The target is an anti-sigma factor antagonist from Alphaproteobacteria: MEYQVDVKEDVFEAKLSEKITFSDLDGFREMVKRMVASHSENNIVDLSAVEFIDSAGLGMLLLARDEISKTSANLTLRSPQGQVKRMFSVARFDQMFEIDNS

The starting binder is a nanobody: EVQLVESGGRLVRTGGSLRLSCAASGRTISNFLVGWFRQAPGKEREVVAAIQILAGPTWHADFVKGRFTISRDNAKNTVYLQMNSLKPEDTAVYYCAALKVTEENPEPSLYWGQGTQVTVSS

Here is the predicted structure of the unmutated complex.
Amino acid sequence: MEYQVDVKEDVFEAKLSEKITFSDLDGFREMVKRMVASHSENNIVDLSAVEFIDSAGLGMLLLARDEISKTSANLTLRSPQGQVKRMFSVARFDQMFEIDNS
Amino acid sequence: EVQLVESGGRLVRTGGSLRLSCAASGRTISNFLVGWFRQAPGKEREVVAAIQILAGPTWHADFVKGRFTISRDNAKNTVYLQMNSLKPEDTAVYYCAALKVTEENPEPSLYWGQGTQVTVSS
Repeated sequence: MEYQVDVKEDVFEAKLSEKITFSDLDGFREMVKRMVASHSENNIVDLSAVEFIDSAGLGMLLLARDEISKTSANLTLRSPQGQVKRMFSVARFDQMFEIDNS
Repeated sequence: EVQLVESGGRLVRTGGSLRLSCAASGRTISNFLVGWFRQAPGKEREVVAAIQILAGPTWHADFVKGRFTISRDNAKNTVYLQMNSLKPEDTAVYYCAALKVTEENPEPSLYWGQGTQVTVSS
């Protein structure tokens, strides 16, 4: 997993790429810590460049949801594609997350 | 293959507590994403809580936050839902589901239990 961060006016955007698997847990936790520390009202995880997510990777998204829910901020998952979009459908992430498919 | 069997659902009074169990057999559920769902008559099935078994993060729906807690016992290959401060609105059939996908097996494996009835009387 690689990610790039862009912060402007109350929006923290992390664009992820490659794969999200269990080996990415420490890096993902660091990203969430940066997101919380930014005090942004709107947090975006852009998944448009993510090719694959495993079941541990789905759990990492739950970790982000839990950490952000301890604040007054929002979390949006943006543009899941291909296999990631299919996993979101199977896991019913539409009931757990705000998902922007644009 | 994995089989899931829910148990523990019964009639309780408002304010009561229950613990639901989701026992898995056939294979260990290590590295699965496991969820509790509920469905009341005439309503859509909704996710109540989830846990990723290997990494450990949990999630709880806002309508049960502070009242319900998902947990696991890996030695028993079992996931639990502790339900406290029960309300009549919690009346539903409760289902567990388990999902696994890996790079080696990229087709998702999704398993559902048959459900256990929880009824909360006023």

The site is mostly helical. It includes the target's nonpolar F22, a stretch from S55 to L63, and M87, V90 and A91, with K19, F52 and D54 in adjoining loops. Numbering runs sequentially along each chain, with no antibody scheme. All structures and binding effects here are computed, and none are measured. Each candidate is compared with the template, the best design so far.

What does S109E do, at a CDR3 serine with no lasting target contact? The candidate is predicted to bind more tightly and becomes the template. The glutamate finds no steady partner either, so the contacts don't explain the gain.

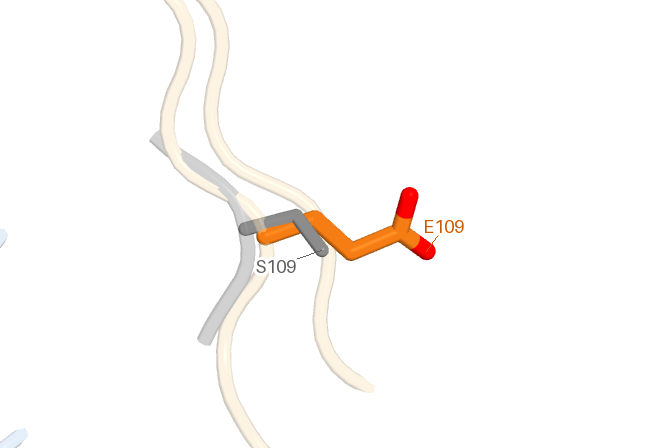
S109E, with no target residue near enough to draw; close-ups show old side chains in gray, new ones in orange and target residues in blue. In every panel, a dashed line is a polar contact in that particular model; a bond that most other predictions lack is treated as absent in the text.

How do W59N, L99W and E103W fare together? The binder's W59 rests on target L62, R65 and M96, its L99 meets V90 and A91, and its E103 forms a salt bridge with K19 while touching T21 and F52. The predicted effect is strongly negative, and the template stays. The binder shifts: N59 has no steady contact, W99 meets target D66 and M96, and W103 lands around target F28. Removing one large ring and adding others probably disrupts the original fit.

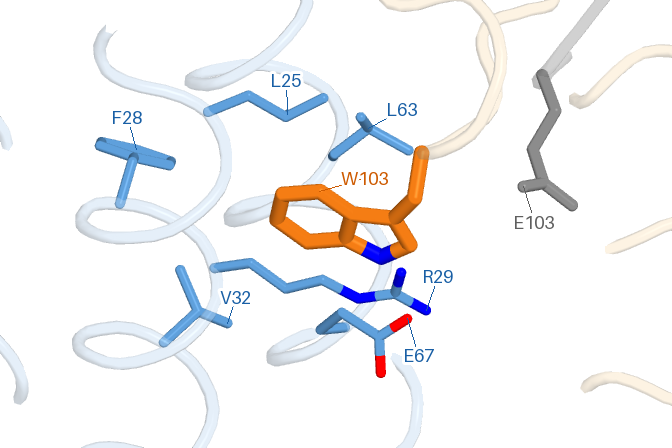
E103W near target L25, F28, R29, V32 and L63, with the old binder laid onto the new pose.

What about N31W, Q52E and V101H? The binder's N31 makes a backbone hydrogen bond to target S55, and its Q52 lies against A56 and G59. Its V101 nestles among target F52, D54, S55 and M87, pairing backbones with S55. This candidate is predicted to bind far more weakly and is dropped. Those bonds to S55 disappear, E52 keeps only target G59, and H101 bonds to the backbone of target I53. Losing the hold on S55 may matter, though no change is isolated.

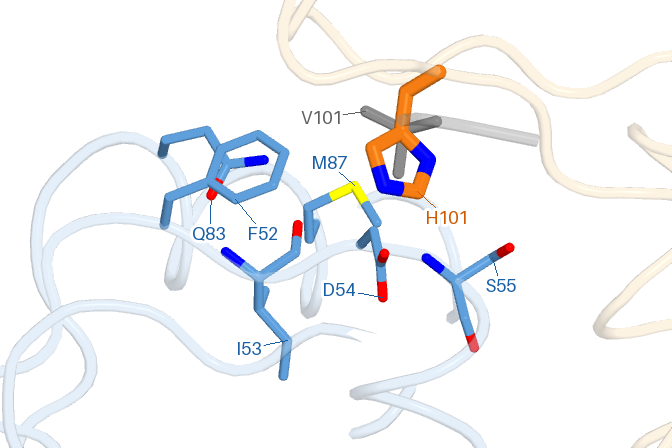
V101H among target F52, I53, D54, S55 and M87.

What happens with N31G, L99F and L110Y? Here the binder's N31 bonds to target S55, its L99 covers V90 and A91, and its L110 grazes V90. Predicted binding is weaker, so the template stands. G31 keeps the backbone bond and both rings reach target V90, but F99 trades target A91 for L58 and M87. The rings may be too bulky for this patch.

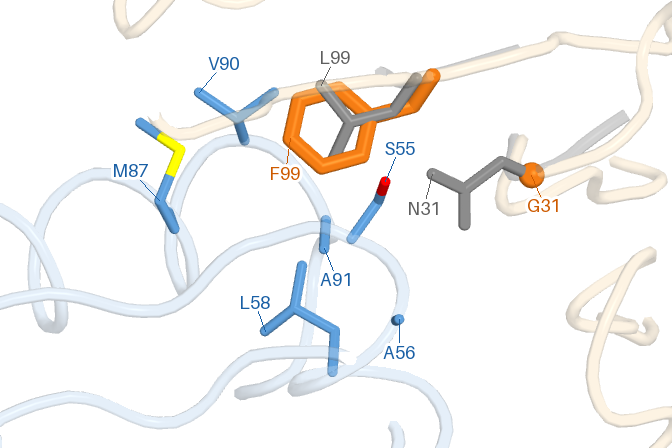
L99F and N31G beside target S55, L58, M87, V90 and A91.

And N31D, L54D, E103Y and E109L? These affect the bond to target S55, the packing of binder L54 on target F22, the salt bridge to target K19, and a position without steady contacts. Predicted binding is about the same, and none is kept. D31 only brushes S55, the new aspartate at 54 leaves F22, and Y103 lies against target K19 and F52. The tyrosine's packing might offset the losses.

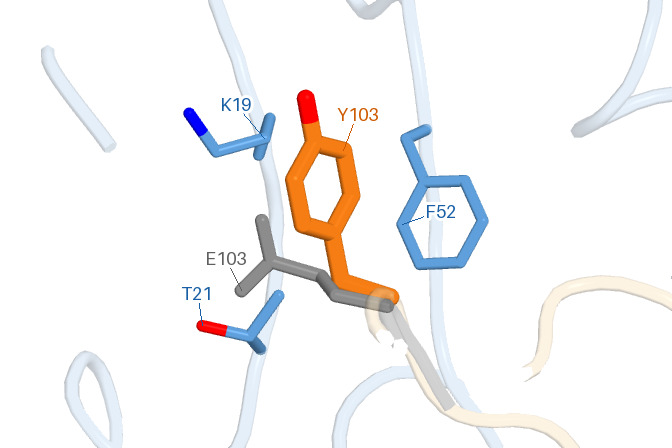
E103Y next to target K19, T21 and F52.

How does V101T do alone, replacing the valine that touches target F52, D54 and M87 and hydrogen-bonds to S55? The predicted effect is negative, and valine stays. Threonine retains only the M87 contact. It has nearly valine's shape, with a hydroxyl in place of a methyl, so the added polarity plausibly unsettles the loop and its backbone pairing.

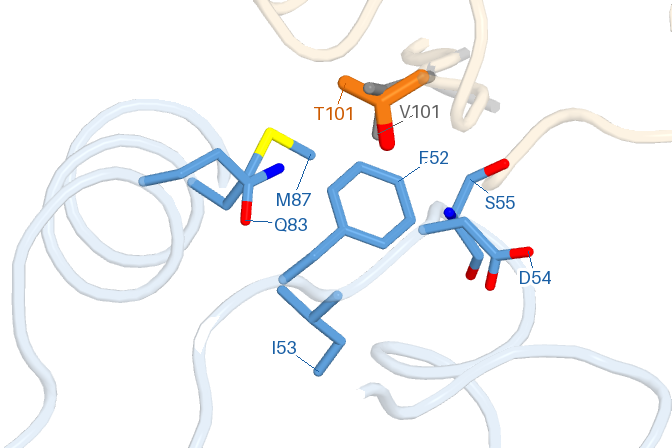
V101T with target F52, D54, S55 and M87.

What follows from P57L, where a CDR2 proline sits on target G59 and L63? The candidate is predicted to bind more tightly, and the change joins S109E in the template. Leucine keeps L63 and exchanges G59 for target M60. It may suit this nonpolar helix face better, or removing proline's rigid ring may let the loop settle.

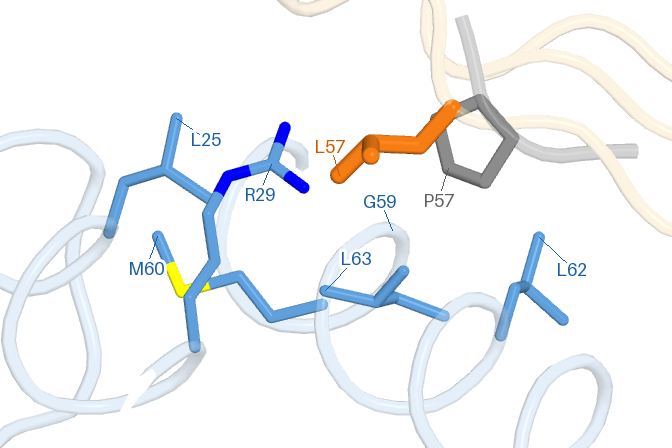
P57L against target G59, M60, L62 and L63.

What do L33Q, V101Y, E103Q and P108M do? The binder's L33 touches target L58, its V101 pairs with S55, its E103 bridges to K19, and its P108 rests on M87. The candidate is predicted to bind much more weakly and is set aside. No reliable bound arrangement emerges, so new contacts can't be assigned. Disturbing so much of the interface at once is a plausible cause.

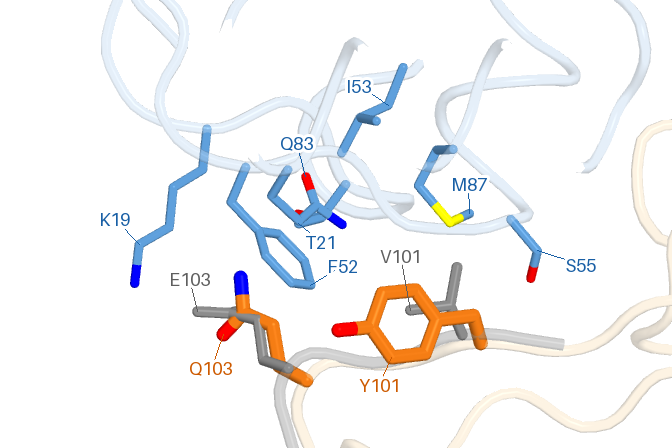
V101Y and E103Q with target K19, T21, F52, S55 and M87.

How about T28S, L54S, A55L and K100L? The binder's T28 has no regular partner and its L54 leans on target F22, while its A55 skims F22 and L25 and its K100 skims S55. The predicted effect is positive, and all four enter the template. L55 now packs against target F22 and A56 as S54 draws back from F22; contacts at 28 and 100 are unchanged. The larger side chain at 55 is a likely contributor, but it isn't tested alone.

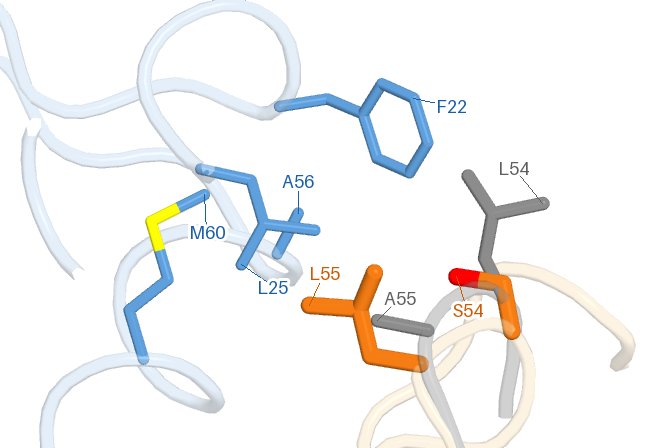
A55L and L54S near target F22, L25, A56 and M60.

What comes of N31S, L33E, S54T and L110I? Binder L33 sits against target L58, while the other three lightly touch target S55, F22 and V90, respectively. Binding is predicted to be far weaker, and the template holds. T54 and I110 actually pack more closely, and E33 still meets L58. The likeliest cost is burying a charged glutamate against a leucine, though the changes can't be separated.

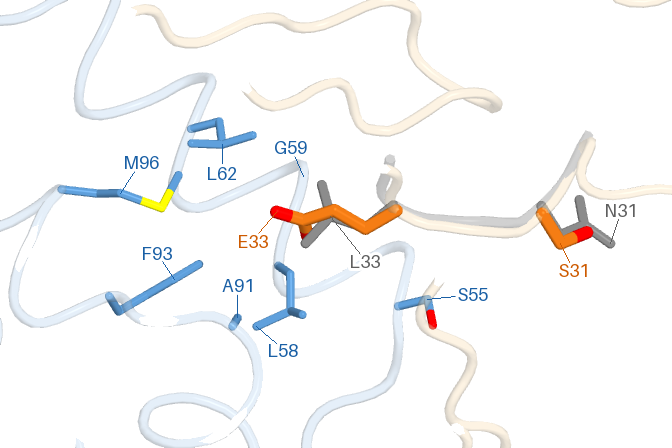
L33E and N31S with target S55, L58, A91 and F93.

Do Q52L, L55I and L57A alter things? In CDR2, Q52 touches target A56 and G59, L55 touches target F22 and A56, and L57 touches target L63. The predicted effect is neutral, so the template is unchanged. L52 meets target S55 and G59, I55 spreads over target F22, L25, G59, M60 and L63, and A57 meets G59 and L63. This surface seems to accept several arrangements of nonpolar side chains.

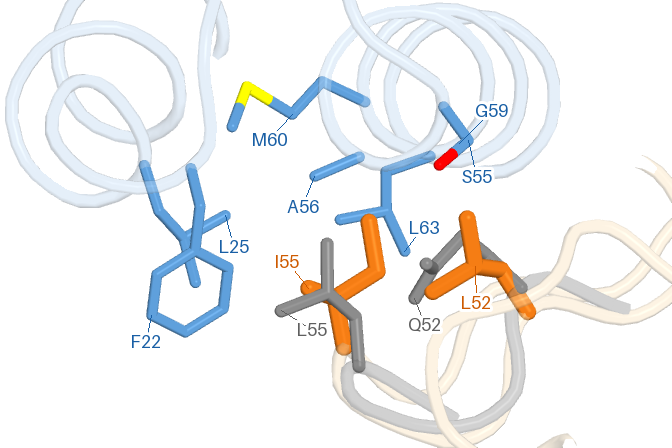
L55I and Q52L facing target F22, L25, S55, G59, M60 and L63.

What if Q52T alone replaces the glutamine lying on target A56 and G59? This candidate is predicted to bind more weakly, and glutamine stays. Threonine touches only G59, probably because its short, branched side chain can't reach as far along the helix.

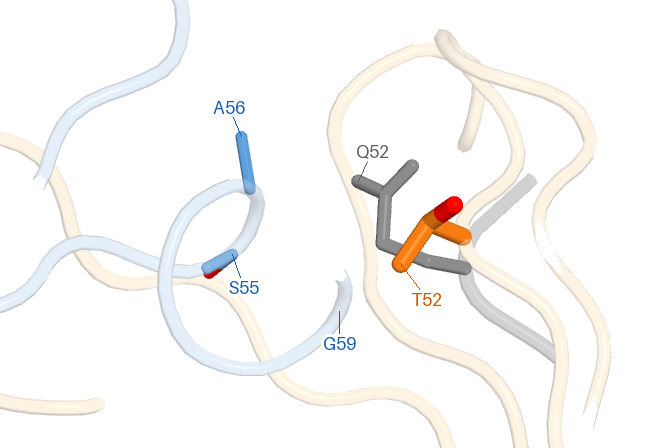
Q52T beside target S55, A56 and G59.

Where do S54T, L99Y, L100F and T102S lead? Binder L99 packs against target V90 and A91, and the others make glancing contact with target F22, S55, F52 and D54. The predicted effect is negative, and nothing carries forward. Y99 adds target L58 and M87, and T54 settles on F22. More contact need not mean a better fit: every candidate with a ring at 99 fares worse, which suggests crowding, although each has other changes too.

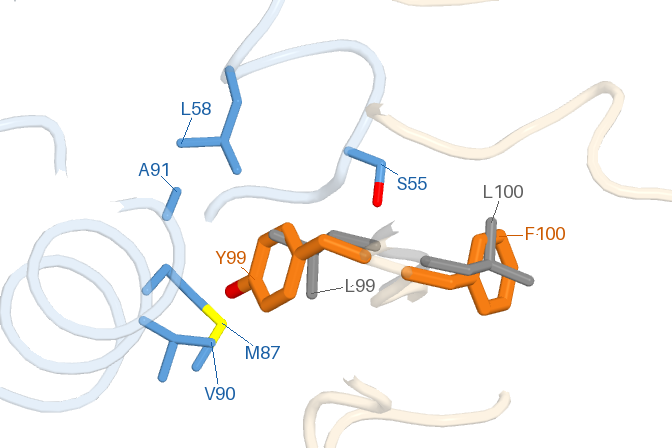
L99Y and L100F near target S55, L58, M87, V90 and A91.

What is the effect of L33Y, S54L and L57A? The binder's L33 contacts target L58, its S54 just reaches F22, and its L57 rests on L63. The candidate is predicted to bind more tightly and takes over as the template. Y33 keeps L58, adds target A91 and F93, and hydrogen-bonds to the A91 backbone. The restored L54 packs against F22, and A57 fits against target G59, L62 and L63, while the framework loses its hydrogen bonds to target Q95. Tyrosine may help by giving a nonpolar patch a ring and the backbone a hydroxyl, but the gain belongs to the set.

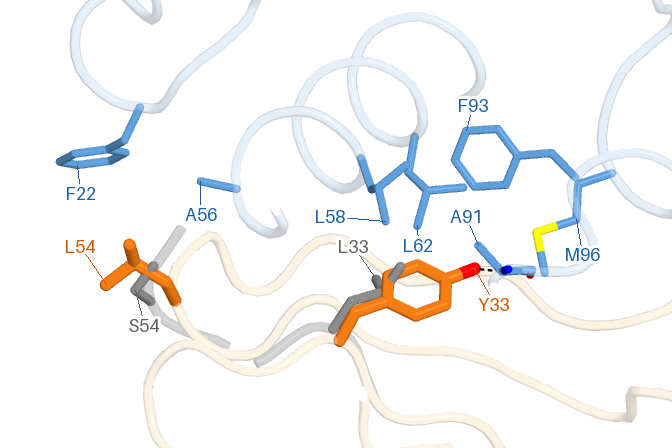
L33Y and S54L with target F22, L58, A91 and F93.

How do L54V, L55N and V101Y compare? The binder's L54 touches target F22, its L55 now spans F22, L25, G59, M60 and L63, and its V101 pairs with S55. The predicted effect is strongly negative, so the template remains. V54 keeps F22, but N55 holds only G59 and L63. Y101 preserves the backbone bonds, while binder P108 loses target M87. A polar amide on a greasy patch and a bulky ring in CDR3 could both contribute.

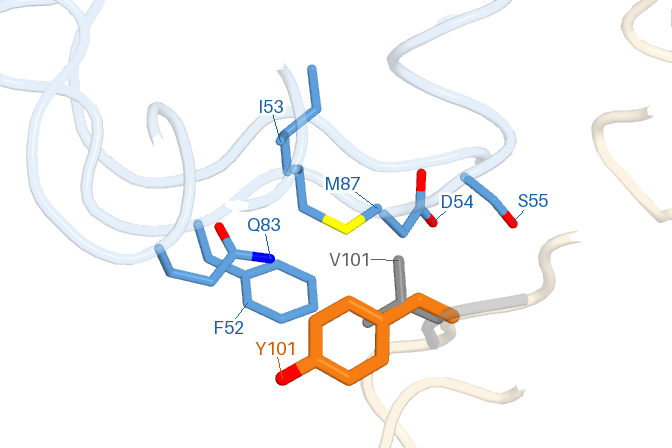
V101Y among target F52, D54, S55, Q83 and M87.

What does V101H do by itself, where valine touches target F52, D54 and M87 and bonds to S55? Predicted binding hardly moves, and valine is retained. Histidine keeps D54 and M87 and bonds to the S55 backbone. Binder N31, Y33 and Q52 gain hydrogen bonds to S55, perhaps offsetting the lost salt bridge from E103 to target K19. The earlier drop with this histidine may therefore reflect its companion changes or the older template.

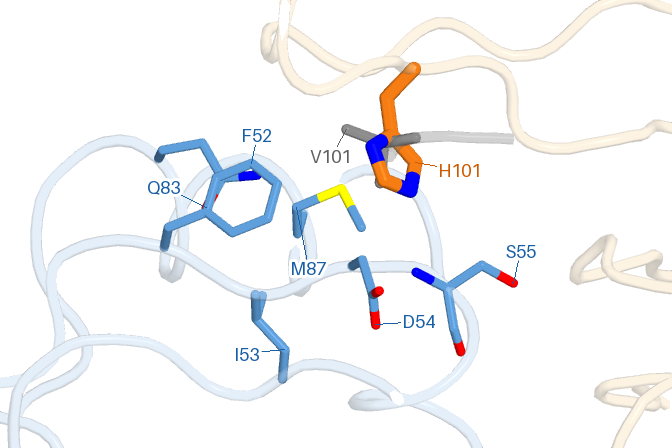
V101H beside target F52, D54, S55 and M87.

And L99V, shortening a leucine that now packs only against target V90? The candidate is predicted to bind about as tightly, and the template keeps leucine. Valine touches V90 as well, so a smaller aliphatic side chain appears sufficient.

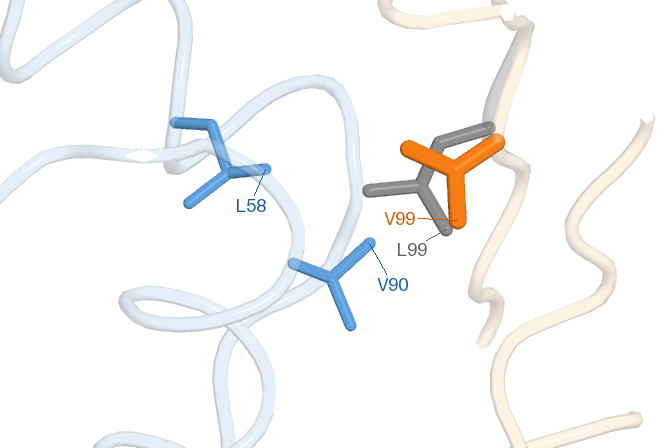
L99V with target L58 and V90.

The best design in the series is the template set by L33Y, S54L and L57A. It differs from the start by T28S, L33Y, A55L, P57A, K100L and S109E, and is predicted to bind far more tightly, with a confidently modelled interface.

Its sequence is: EVQLVESGGRLVRTGGSLRLSCAASGRSISNFYVGWFRQAPGKEREVVAAIQILLGATWHADFVKGRFTISRDNAKNTVYLQMNSLKPEDTAVYYCAALLVTEENPEPELYWGQGTQVTVSS

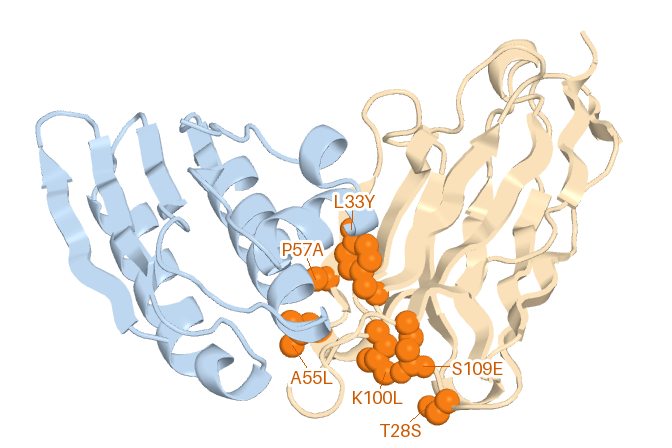
The whole final complex, with the target in pale blue, the binder in pale orange and side chains that differ from the start as orange spheres.

The predictions favor a binder that covers this target's helices with nonpolar side chains. In CDR2, that means leucines at 54 and 55 over the patch around target F22, leucine or alanine at 57 near target L63, and W59 against target M96. Glutamine at binder position 52 does better than threonine. Tyrosine at 33 appears to suit target L58, A91 and F93.

In CDR3, they favor V101 with its backbone paired to target S55, though histidine is tolerated in the best template, and leucine or valine at 99 against target V90. Binder E103 supplies a salt bridge to target K19 that seems dispensable, and glutamate at 109 is preferred to serine for no visible reason.

The clearest things to avoid in the binder are threonine at 52 or 101, each tested alone. Combined changes also argue, less certainly, against rings at 99, tyrosine at 101, glutamate or glutamine at 33, asparagine at 55 and the loss of W59.